The target is Coil containing protein, from Autolykiviridae.

Target sequence: MNKFELVSVEEVLAKMPKSIHQHVELVKEQMRENIQHGYKFNDLYVLFEPWDKTLMVQCVEGKGLNSEFVEALYKAAINNGFEYIQFVTPHKGLHRMVKELKPERVEYRYICKLSEVNL

Starting antibody Fv, with heavy (H:) and light (L:) chains each numbered sequentially: VH: QVQLVQSGGGVVQPRRSLRLSCAASGFTFSSFYMHWVRQAPGKGLEWVAVIRTDGSEKYYADSVKGRFTVSRDNSKNTLYLQMNSLRAEDTSVYYCARSRNYRSFGVIFPSLFDTWGQGTLVTVSS VL: QPVLTQPPSASGSPGQRVTISCSGSSSISGDYYVNWYQQLPGTAPKLLIYSNNIRRSGVPDRFSGSKSGTSASLAISGLQSEDEAVYYCAAWDDSNYYIEVFGGGTKLTVL

This is the structural model for those sequences.
């Protein structure tokens, strides 16, 4: 099922220090204003920013980036009515883990059209 | 609804100064990078400047560096462009715009102008 | 600053399909997103298509974007008189970090 758990601003700051480096006050304000939302999935933390038709995955930090996370992310995005997931990463290893979402890679950026994913 | 309303344009002589304003409503202004983009008569769009959410970082097109200053007052939800030492080639419609941000490893990439002001004409002529 | 090249004009008759190209020397090479803006006469630009091919909500599905290798395209099918506008591609300027650069614009005339 949906294993994403909403987390507080304080927990995001404690668990995602590398991802929000030098932007602490911006992240606090955006979360307070419901522009971004912090979630955890097992030991993995994520900042989501819904916009238009797209769920933007702004940051991912922690342990356990695997196919279970990818499947949960896909299902959560569909259940919330998004048509696309978009994320940016310099890590080429993530490329292998998201290939079942059939992403269109542009640099280290990924766009997955959810209607084309068979899970 | 998200809106950007501009003011402050007009006709001005060369080497004089002018200040443009862009008032924001319908969104948390302090959470967004803001931009100025201009368009000379009959020409295309030219990016001019960007300012960080808290005003701490500013970047300019080479054509305006040293003459233009972007600023913001988050308590008034207002973006400004101070234009000094104006030249004939600065004659343009000036747009303010809000961008979305992509974030990767603590780096922010302000891109994608999802909201534009109505434009303000600045004419520099003798 | 990198240059994005668009044809200065394009035309078509109502009901036809028109394609507008966008190519660049460095900032549009294969790995960068392209956005498209529509500027109707006398108005501000508005975001039409983002991230190569995603239509902004409220944009008719007769507008489509694509990117192949170092070229991007905007296609308009079922052309209508209200599509007469200037269309700009834009891409991220890798050399100046936080800057999106615009193509020269393509003026579309509906015959």

Nothing here was tested at the bench, and all structures and effects on binding are a model's predictions.

## Step 1: H:R103L/L:Y33D

H:R103, in CDR-H3, hydrogen-bonds to target Q36, packs against C59 and bonds through its backbone to Q58. L:Y33, in CDR-L1, hydrogen-bonds to target Q86 and rests against Q86, R109 and I111.

The variant comes out behind the starting design in the prediction and is dropped. It has no reliably placed complex, so its contacts cannot be read. Leucine lacks arginine's polar tip and aspartate lacks tyrosine's ring, and either loss could be responsible.

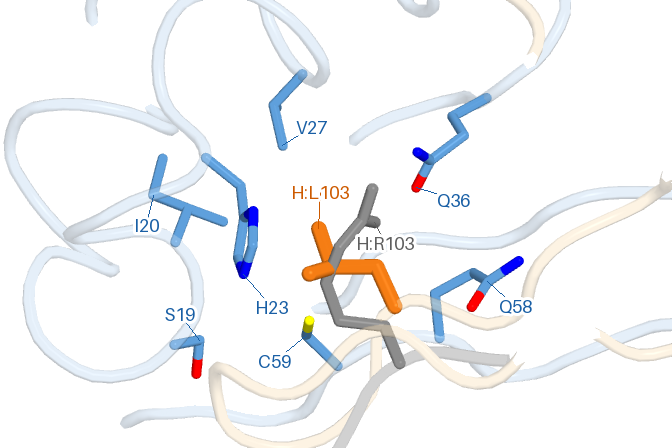
H:R103L near target H23, Q36, Q58 and C59, with the old side chain gray, the new one orange and target residues blue. Dashes in these pictures mark polar contacts in a single prediction; the text counts only contacts that most of the models share.

## Step 2: H:F105Y

H:F105, in CDR-H3, lies against P90 in a target loop. This change adds a hydroxyl to its ring.

The prediction puts the variant about level with the start, which remains the best design so far. The tyrosine touches target H91 as well as P90, while H:Y102 loses its hydrogen bond to target Q86. The gain and the loss may offset each other.

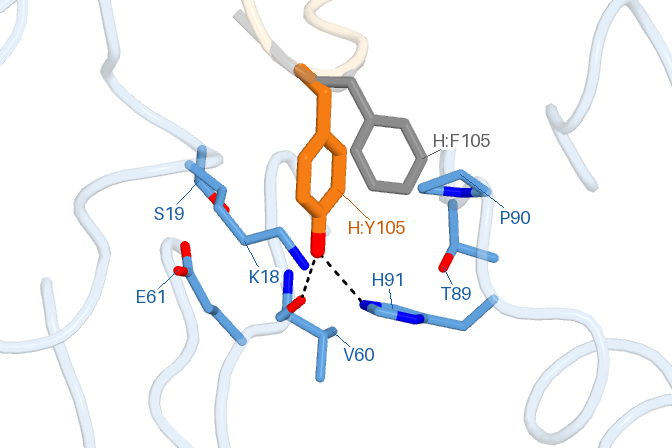
H:F105Y beside target K18, S19, P90 and H91.

## Step 3: H:R103W/L:D31Y

H:R103 again gives way, along with its side-chain hydrogen bond to target Q36. L:D31, in CDR-L1, only grazes target V106.

This pair comes out ahead in the prediction, and both changes are carried forward. H:W103 keeps the backbone bond to target Q58 and packs against H23, L26, V27, Q36, Q58 and C59, bridging a helix and a strand. L:Y31 meets target R105 and E107. Elsewhere, H:S31 gains a hydrogen bond to target E29, and H:R52 loses one to the Q22 backbone. A broad indole plausibly fills this partly nonpolar site better than a flexible, charged arginine, though the credit cannot be divided between the two changes.

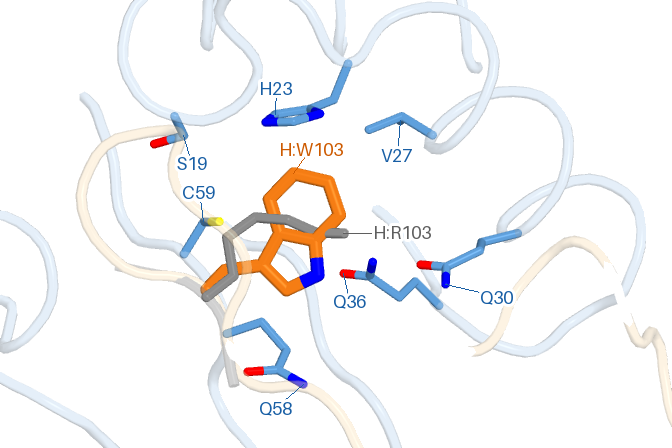
H:R103W among target H23, V27, Q36, Q58 and C59.

## Step 4: H:F105Y

The change from step 2 returns, now with tryptophan at H:103. In the best design so far, H:F105 rests on target H91.

This time tyrosine comes out ahead in the prediction and is kept. Its ring settles on target P90, while L:Y50 gains packing with target T54 and L:I54 with K53. No new hydrogen bond accounts for the hydroxyl's benefit, so a small adjustment in seating is a possible explanation. A change that is neutral in one background can help in another.

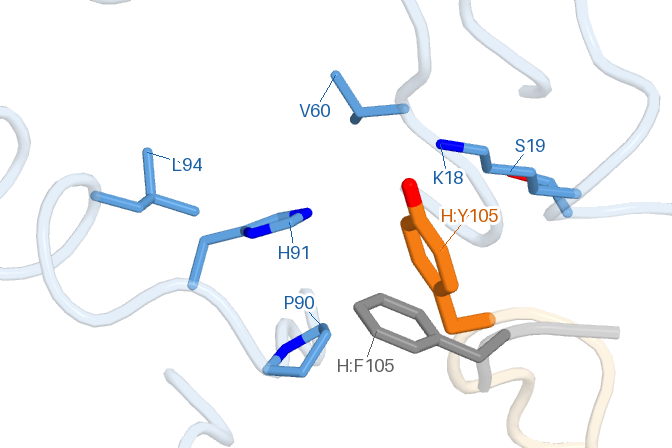
H:F105Y with target K18, P90, H91 and L94.

## Step 5: H:W103F/H:I108L

H:W103 packs against target H23, L26, V27, Q58 and C59. H:I108, further along CDR-H3, also leans on H23.

In the prediction the pair comes out behind, and neither change is retained. H:F103 keeps the backbone bond to Q58 and reaches target S19, I20 and L47, but leaves L26. H:L108 still touches H23. H:R52 trades its hydrogen bond to target H23 for one to the Q22 backbone, and H:Y105 gains one to the V60 backbone. Touching more residues need not mean fitting better: the smaller ring may fill the site less well, or leucine's different branching may disturb the loop.

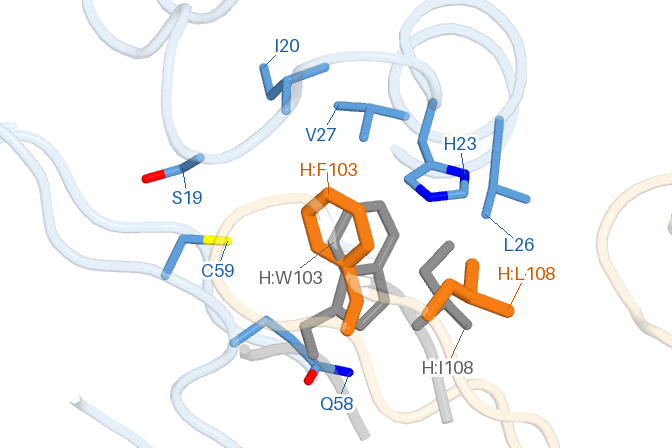
H:W103F/H:I108L around target I20, H23, L26, V27 and Q58.

## Step 6: H:F109Y

H:F109 belongs to CDR-H3 but makes no lasting contact with the target.

With tyrosine here, the design comes out ahead in the prediction and becomes the best design so far. The new residue only brushes target R109. Further away, H:S31 gains a backbone hydrogen bond to target E29, L:Y50 gains a bond to the K53 backbone, and L:I54 stops packing on K53. So little direct contact hardly explains the result; the hydroxyl may act indirectly, through the position of the loop.

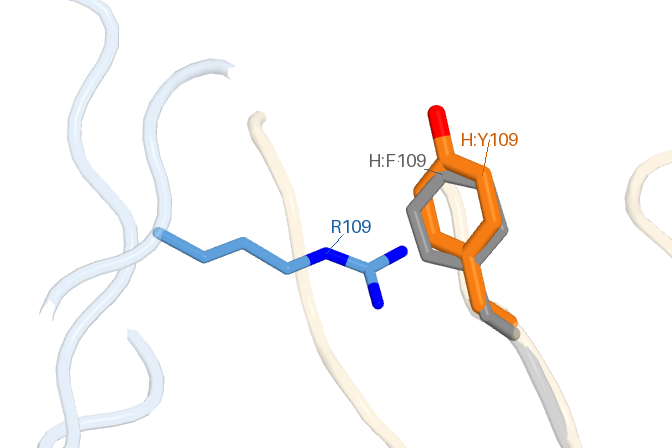
H:F109Y and target R109.

## Step 7: L:Y50H

L:Y50 is a framework residue next to CDR-L2. It packs against target W51 and D52 and hydrogen-bonds to D52, T54 and the K53 backbone.

Histidine comes out far behind in the prediction, so tyrosine stays. L:H50 retains only the packing on W51. More distant contacts also disappear: H:T28's bond to target E33, H:F32's packing on I35 and L:S51's bond to Q86. The shorter side chain probably cannot reach the polar groups of this target turn, and losing that anchor may loosen the whole interface.

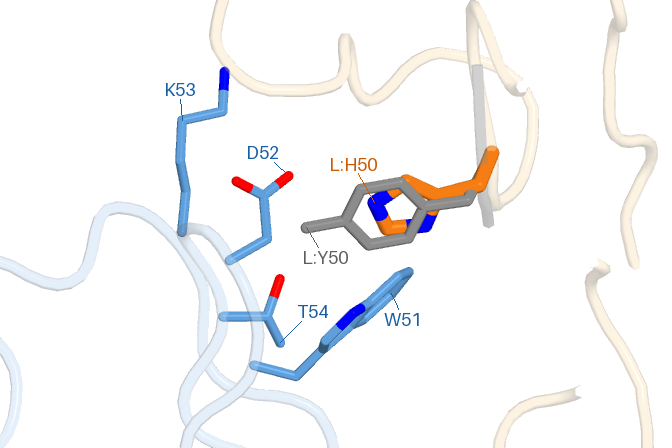
L:Y50H against target W51, D52, K53 and T54.

## Step 8: H:R100D

H:R100, early in CDR-H3, forms a salt bridge with target E49 and lies against W51.

The charge reversal comes out far behind in the prediction and is discarded. No dependable pose emerges. Aspartate would be expected to repel E49, and it is probably too short to cover W51 as arginine does.

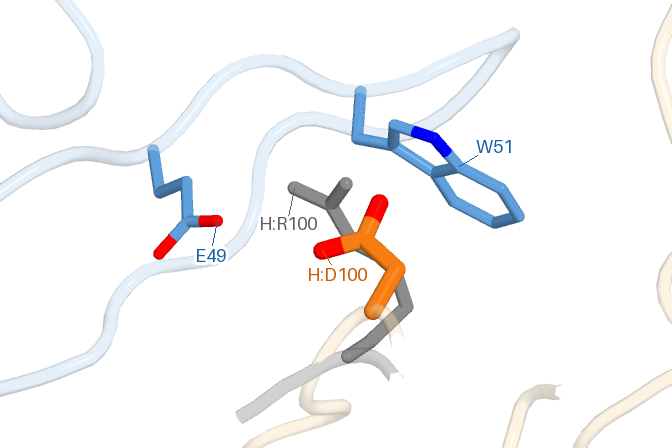
H:R100D laid onto the earlier design's pose, with target E49 and W51.

## Step 9: H:S31N

H:S31, in CDR-H1, faces a target helix. Its backbone hydrogen-bonds to E29 and Q30, and its hydroxyl to E29.

The prediction has asparagine coming out far behind, and serine is retained. H:N31 packs against target E29, Q30 and I35 and keeps the backbone bond to Q30, but no longer bonds to E29. H:D114 also loses its hydrogen bond to target W51. New packing of H:S104 on target V88 and L:Y33 on I111 does not compensate. The larger amide seems to spoil a close polar fit.

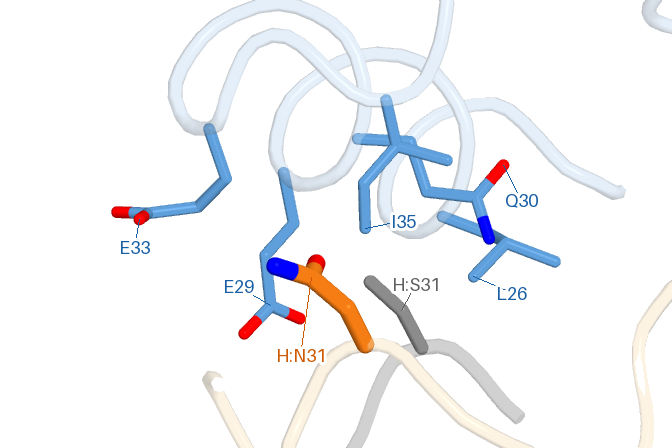
H:S31N next to target E29, Q30, E33 and I35.

## Step 10: H:S31A

The same serine now loses the hydroxyl that bonds to target E29, with no bulk added.

Alanine comes out behind in the prediction and is set aside. Only its backbone bond to target Q30 survives. The pose shifts, H:W103 picks up target Q36, and L:Y50 loses its bond to the K53 backbone. Since both a larger and a smaller residue give up E29, the position appears to need serine's combination of small size and a hydrogen-bond donor.

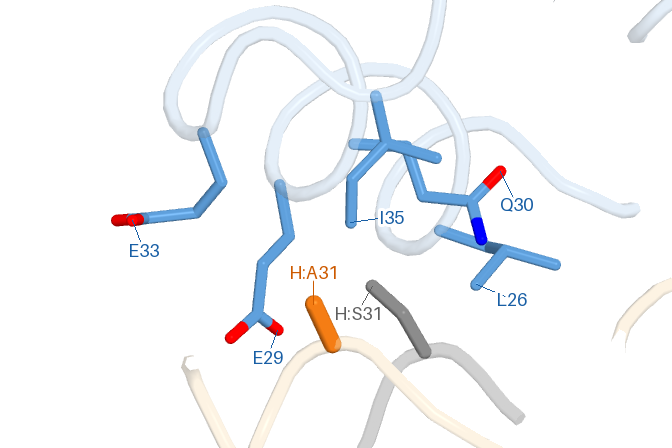
H:S31A facing target L26, E29 and Q30.

## Step 11: L:R56M

L:R56, in CDR-L2, packs against target W51 and forms a salt bridge with D52. Methionine is also long, but uncharged.

This variant comes out far behind in the prediction, and arginine remains. L:M56 still lies on W51, but the salt bridge is gone, as are H:S31's backbone bond to target E29 and L:Y50's bond to the K53 backbone. L:Y33 gains packing on target I111. Because the W51 contact survives, the positive charge is probably what is missed.

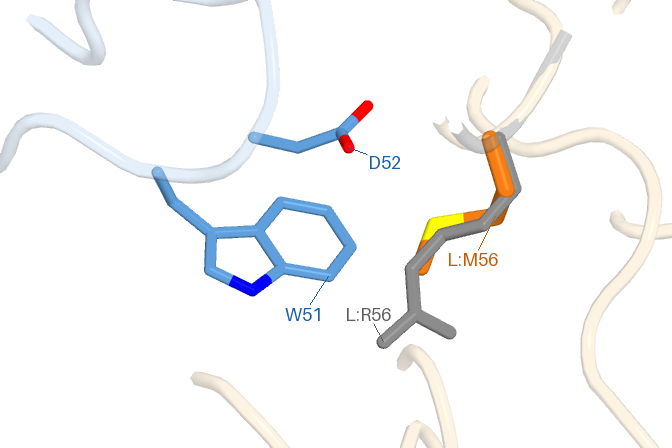
L:R56M beside target W51 and D52.

## Step 12: L:Y31H

L:Y31, introduced in step 3, has no persistent target contact in the best design so far.

The two designs come out roughly even in the prediction, and tyrosine stays. Histidine makes no stable contact either, which suggests that this edge position can accept a different ring at little cost.

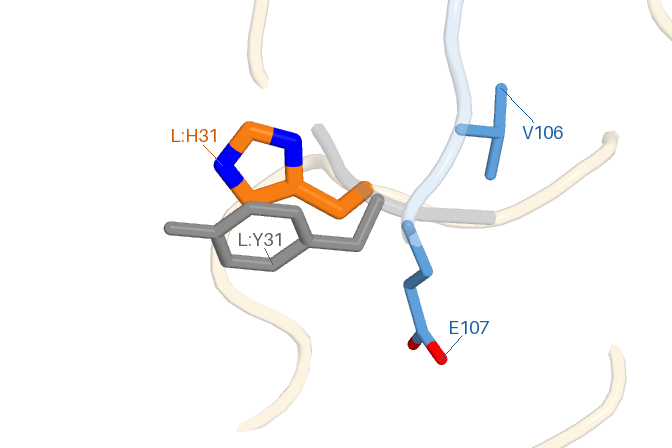
L:Y31H near target V106 and E107.

## Step 13: H:Y105F/L:S57P

H:Y105 now packs against target K18 and P90. L:S57, in CDR-L2, hydrogen-bonds to target D52 through both backbone and side chain.

Together the changes come out far behind in the prediction and are not kept. The complex cannot be placed with confidence. Reverting H:105 undoes the change that helped in step 4, while proline has neither a backbone NH nor a hydroxyl to offer D52 and could distort the loop. Their shares of the damage are unknown.

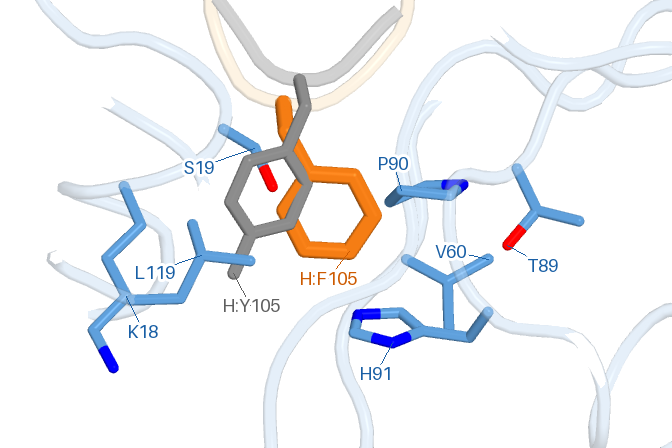
H:Y105F with target K18, S19, P90 and H91.

## Step 14: L:Y31R

L:Y31, still without a firm hold on the target, is exchanged for a long, positively charged residue.

Arginine comes out behind in the prediction, leaving the best design so far unchanged. It packs against target E107 without forming a salt bridge, and H:S104 gains packing on target V88. These contacts do not explain the decline.

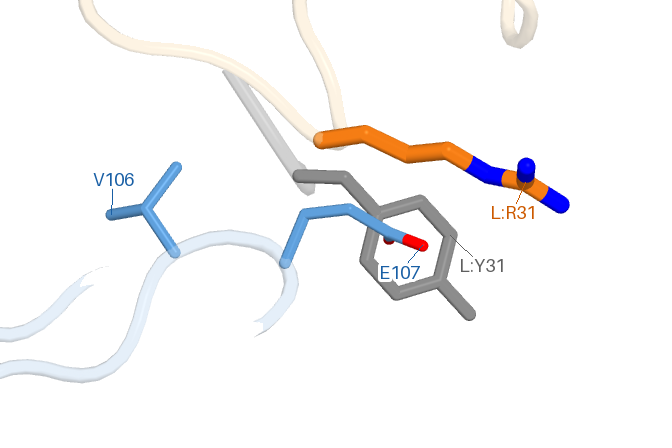
L:Y31R alongside target V106 and E107.

## Step 15: H:T28E/L:Y32F

H:T28, in CDR-H1, packs against target E29 and E33 and hydrogen-bonds to E33. L:Y32, in CDR-L1, has no regular partner on the target.

The double change comes out behind in the prediction and is dropped. H:E28 still touches E33, but loses the hydrogen bond and brings negative charge close to both target glutamates. L:F32 only skims target V106. H:S31 stops bonding to target E29, and H:G106 loses its backbone pairing with K18. Repulsion is a likely cause, although the light-chain change may contribute.

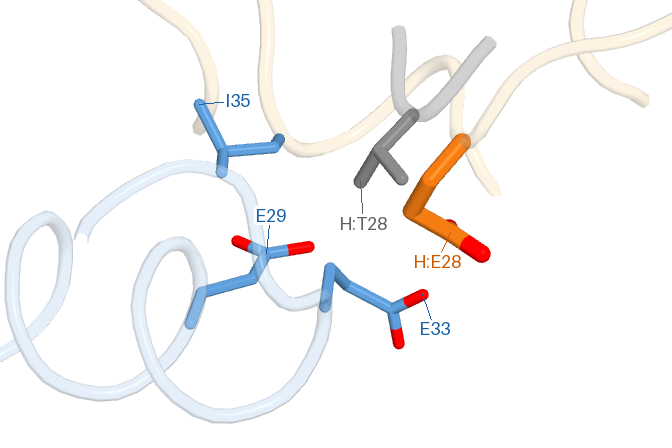
H:T28E near target E29, E33 and I35.

## The final design and what the target favors

The best design overall is that of step 6, carrying H:R103W/H:F105Y/H:F109Y/L:D31Y. It comes out far ahead of the start in the prediction, with a confidently modelled interface.

Final sequence: VH: QVQLVQSGGGVVQPRRSLRLSCAASGFTFSSFYMHWVRQAPGKGLEWVAVIRTDGSEKYYADSVKGRFTVSRDNSKNTLYLQMNSLRAEDTSVYYCARSRNYWSYGVIYPSLFDTWGQGTLVTVSS VL: QPVLTQPPSASGSPGQRVTISCSGSSSISGYYYVNWYQQLPGTAPKLLIYSNNIRRSGVPDRFSGSKSGTSASLAISGLQSEDEAVYYCAAWDDSNYYIEVFGGGTKLTVL

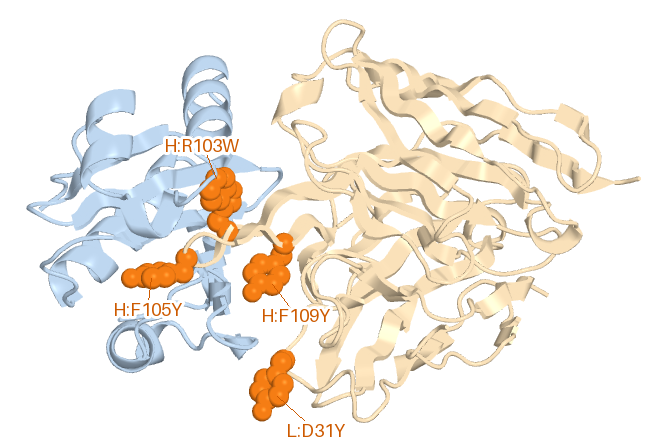
The final complex, with the target pale blue, the binder pale orange and the side chains that differ from the start as orange spheres.

Around target E49 and the W51–T54 turn, the predictions favor side chains that both pack and make polar contacts. H:R100 and L:R56 cover W51 while pairing with E49 and D52, and L:Y50 combines a ring with a far-reaching hydroxyl. L:S57 also bonds to D52, though it was never changed alone.

On the helix bearing target E29 and E33, they favor small hydroxyl residues: serine at H:31 and, less certainly, threonine at H:28. In CDR-H3 they favor tyrosine at H:105, against target K18 and P90, and at H:109, probably for an indirect reason. The best design also sets H:W103 between target H23, L26 and V27 on one side and Q58 and C59 on the other, although that residue was only tested alongside other changes. At the edge, L:31 takes tyrosine or histidine about equally well.

The predictions argue against arginine at L:31, against removing the charge at L:56, against shortening L:Y50 or replacing H:S31, and against placing acidic side chains beside the target's own.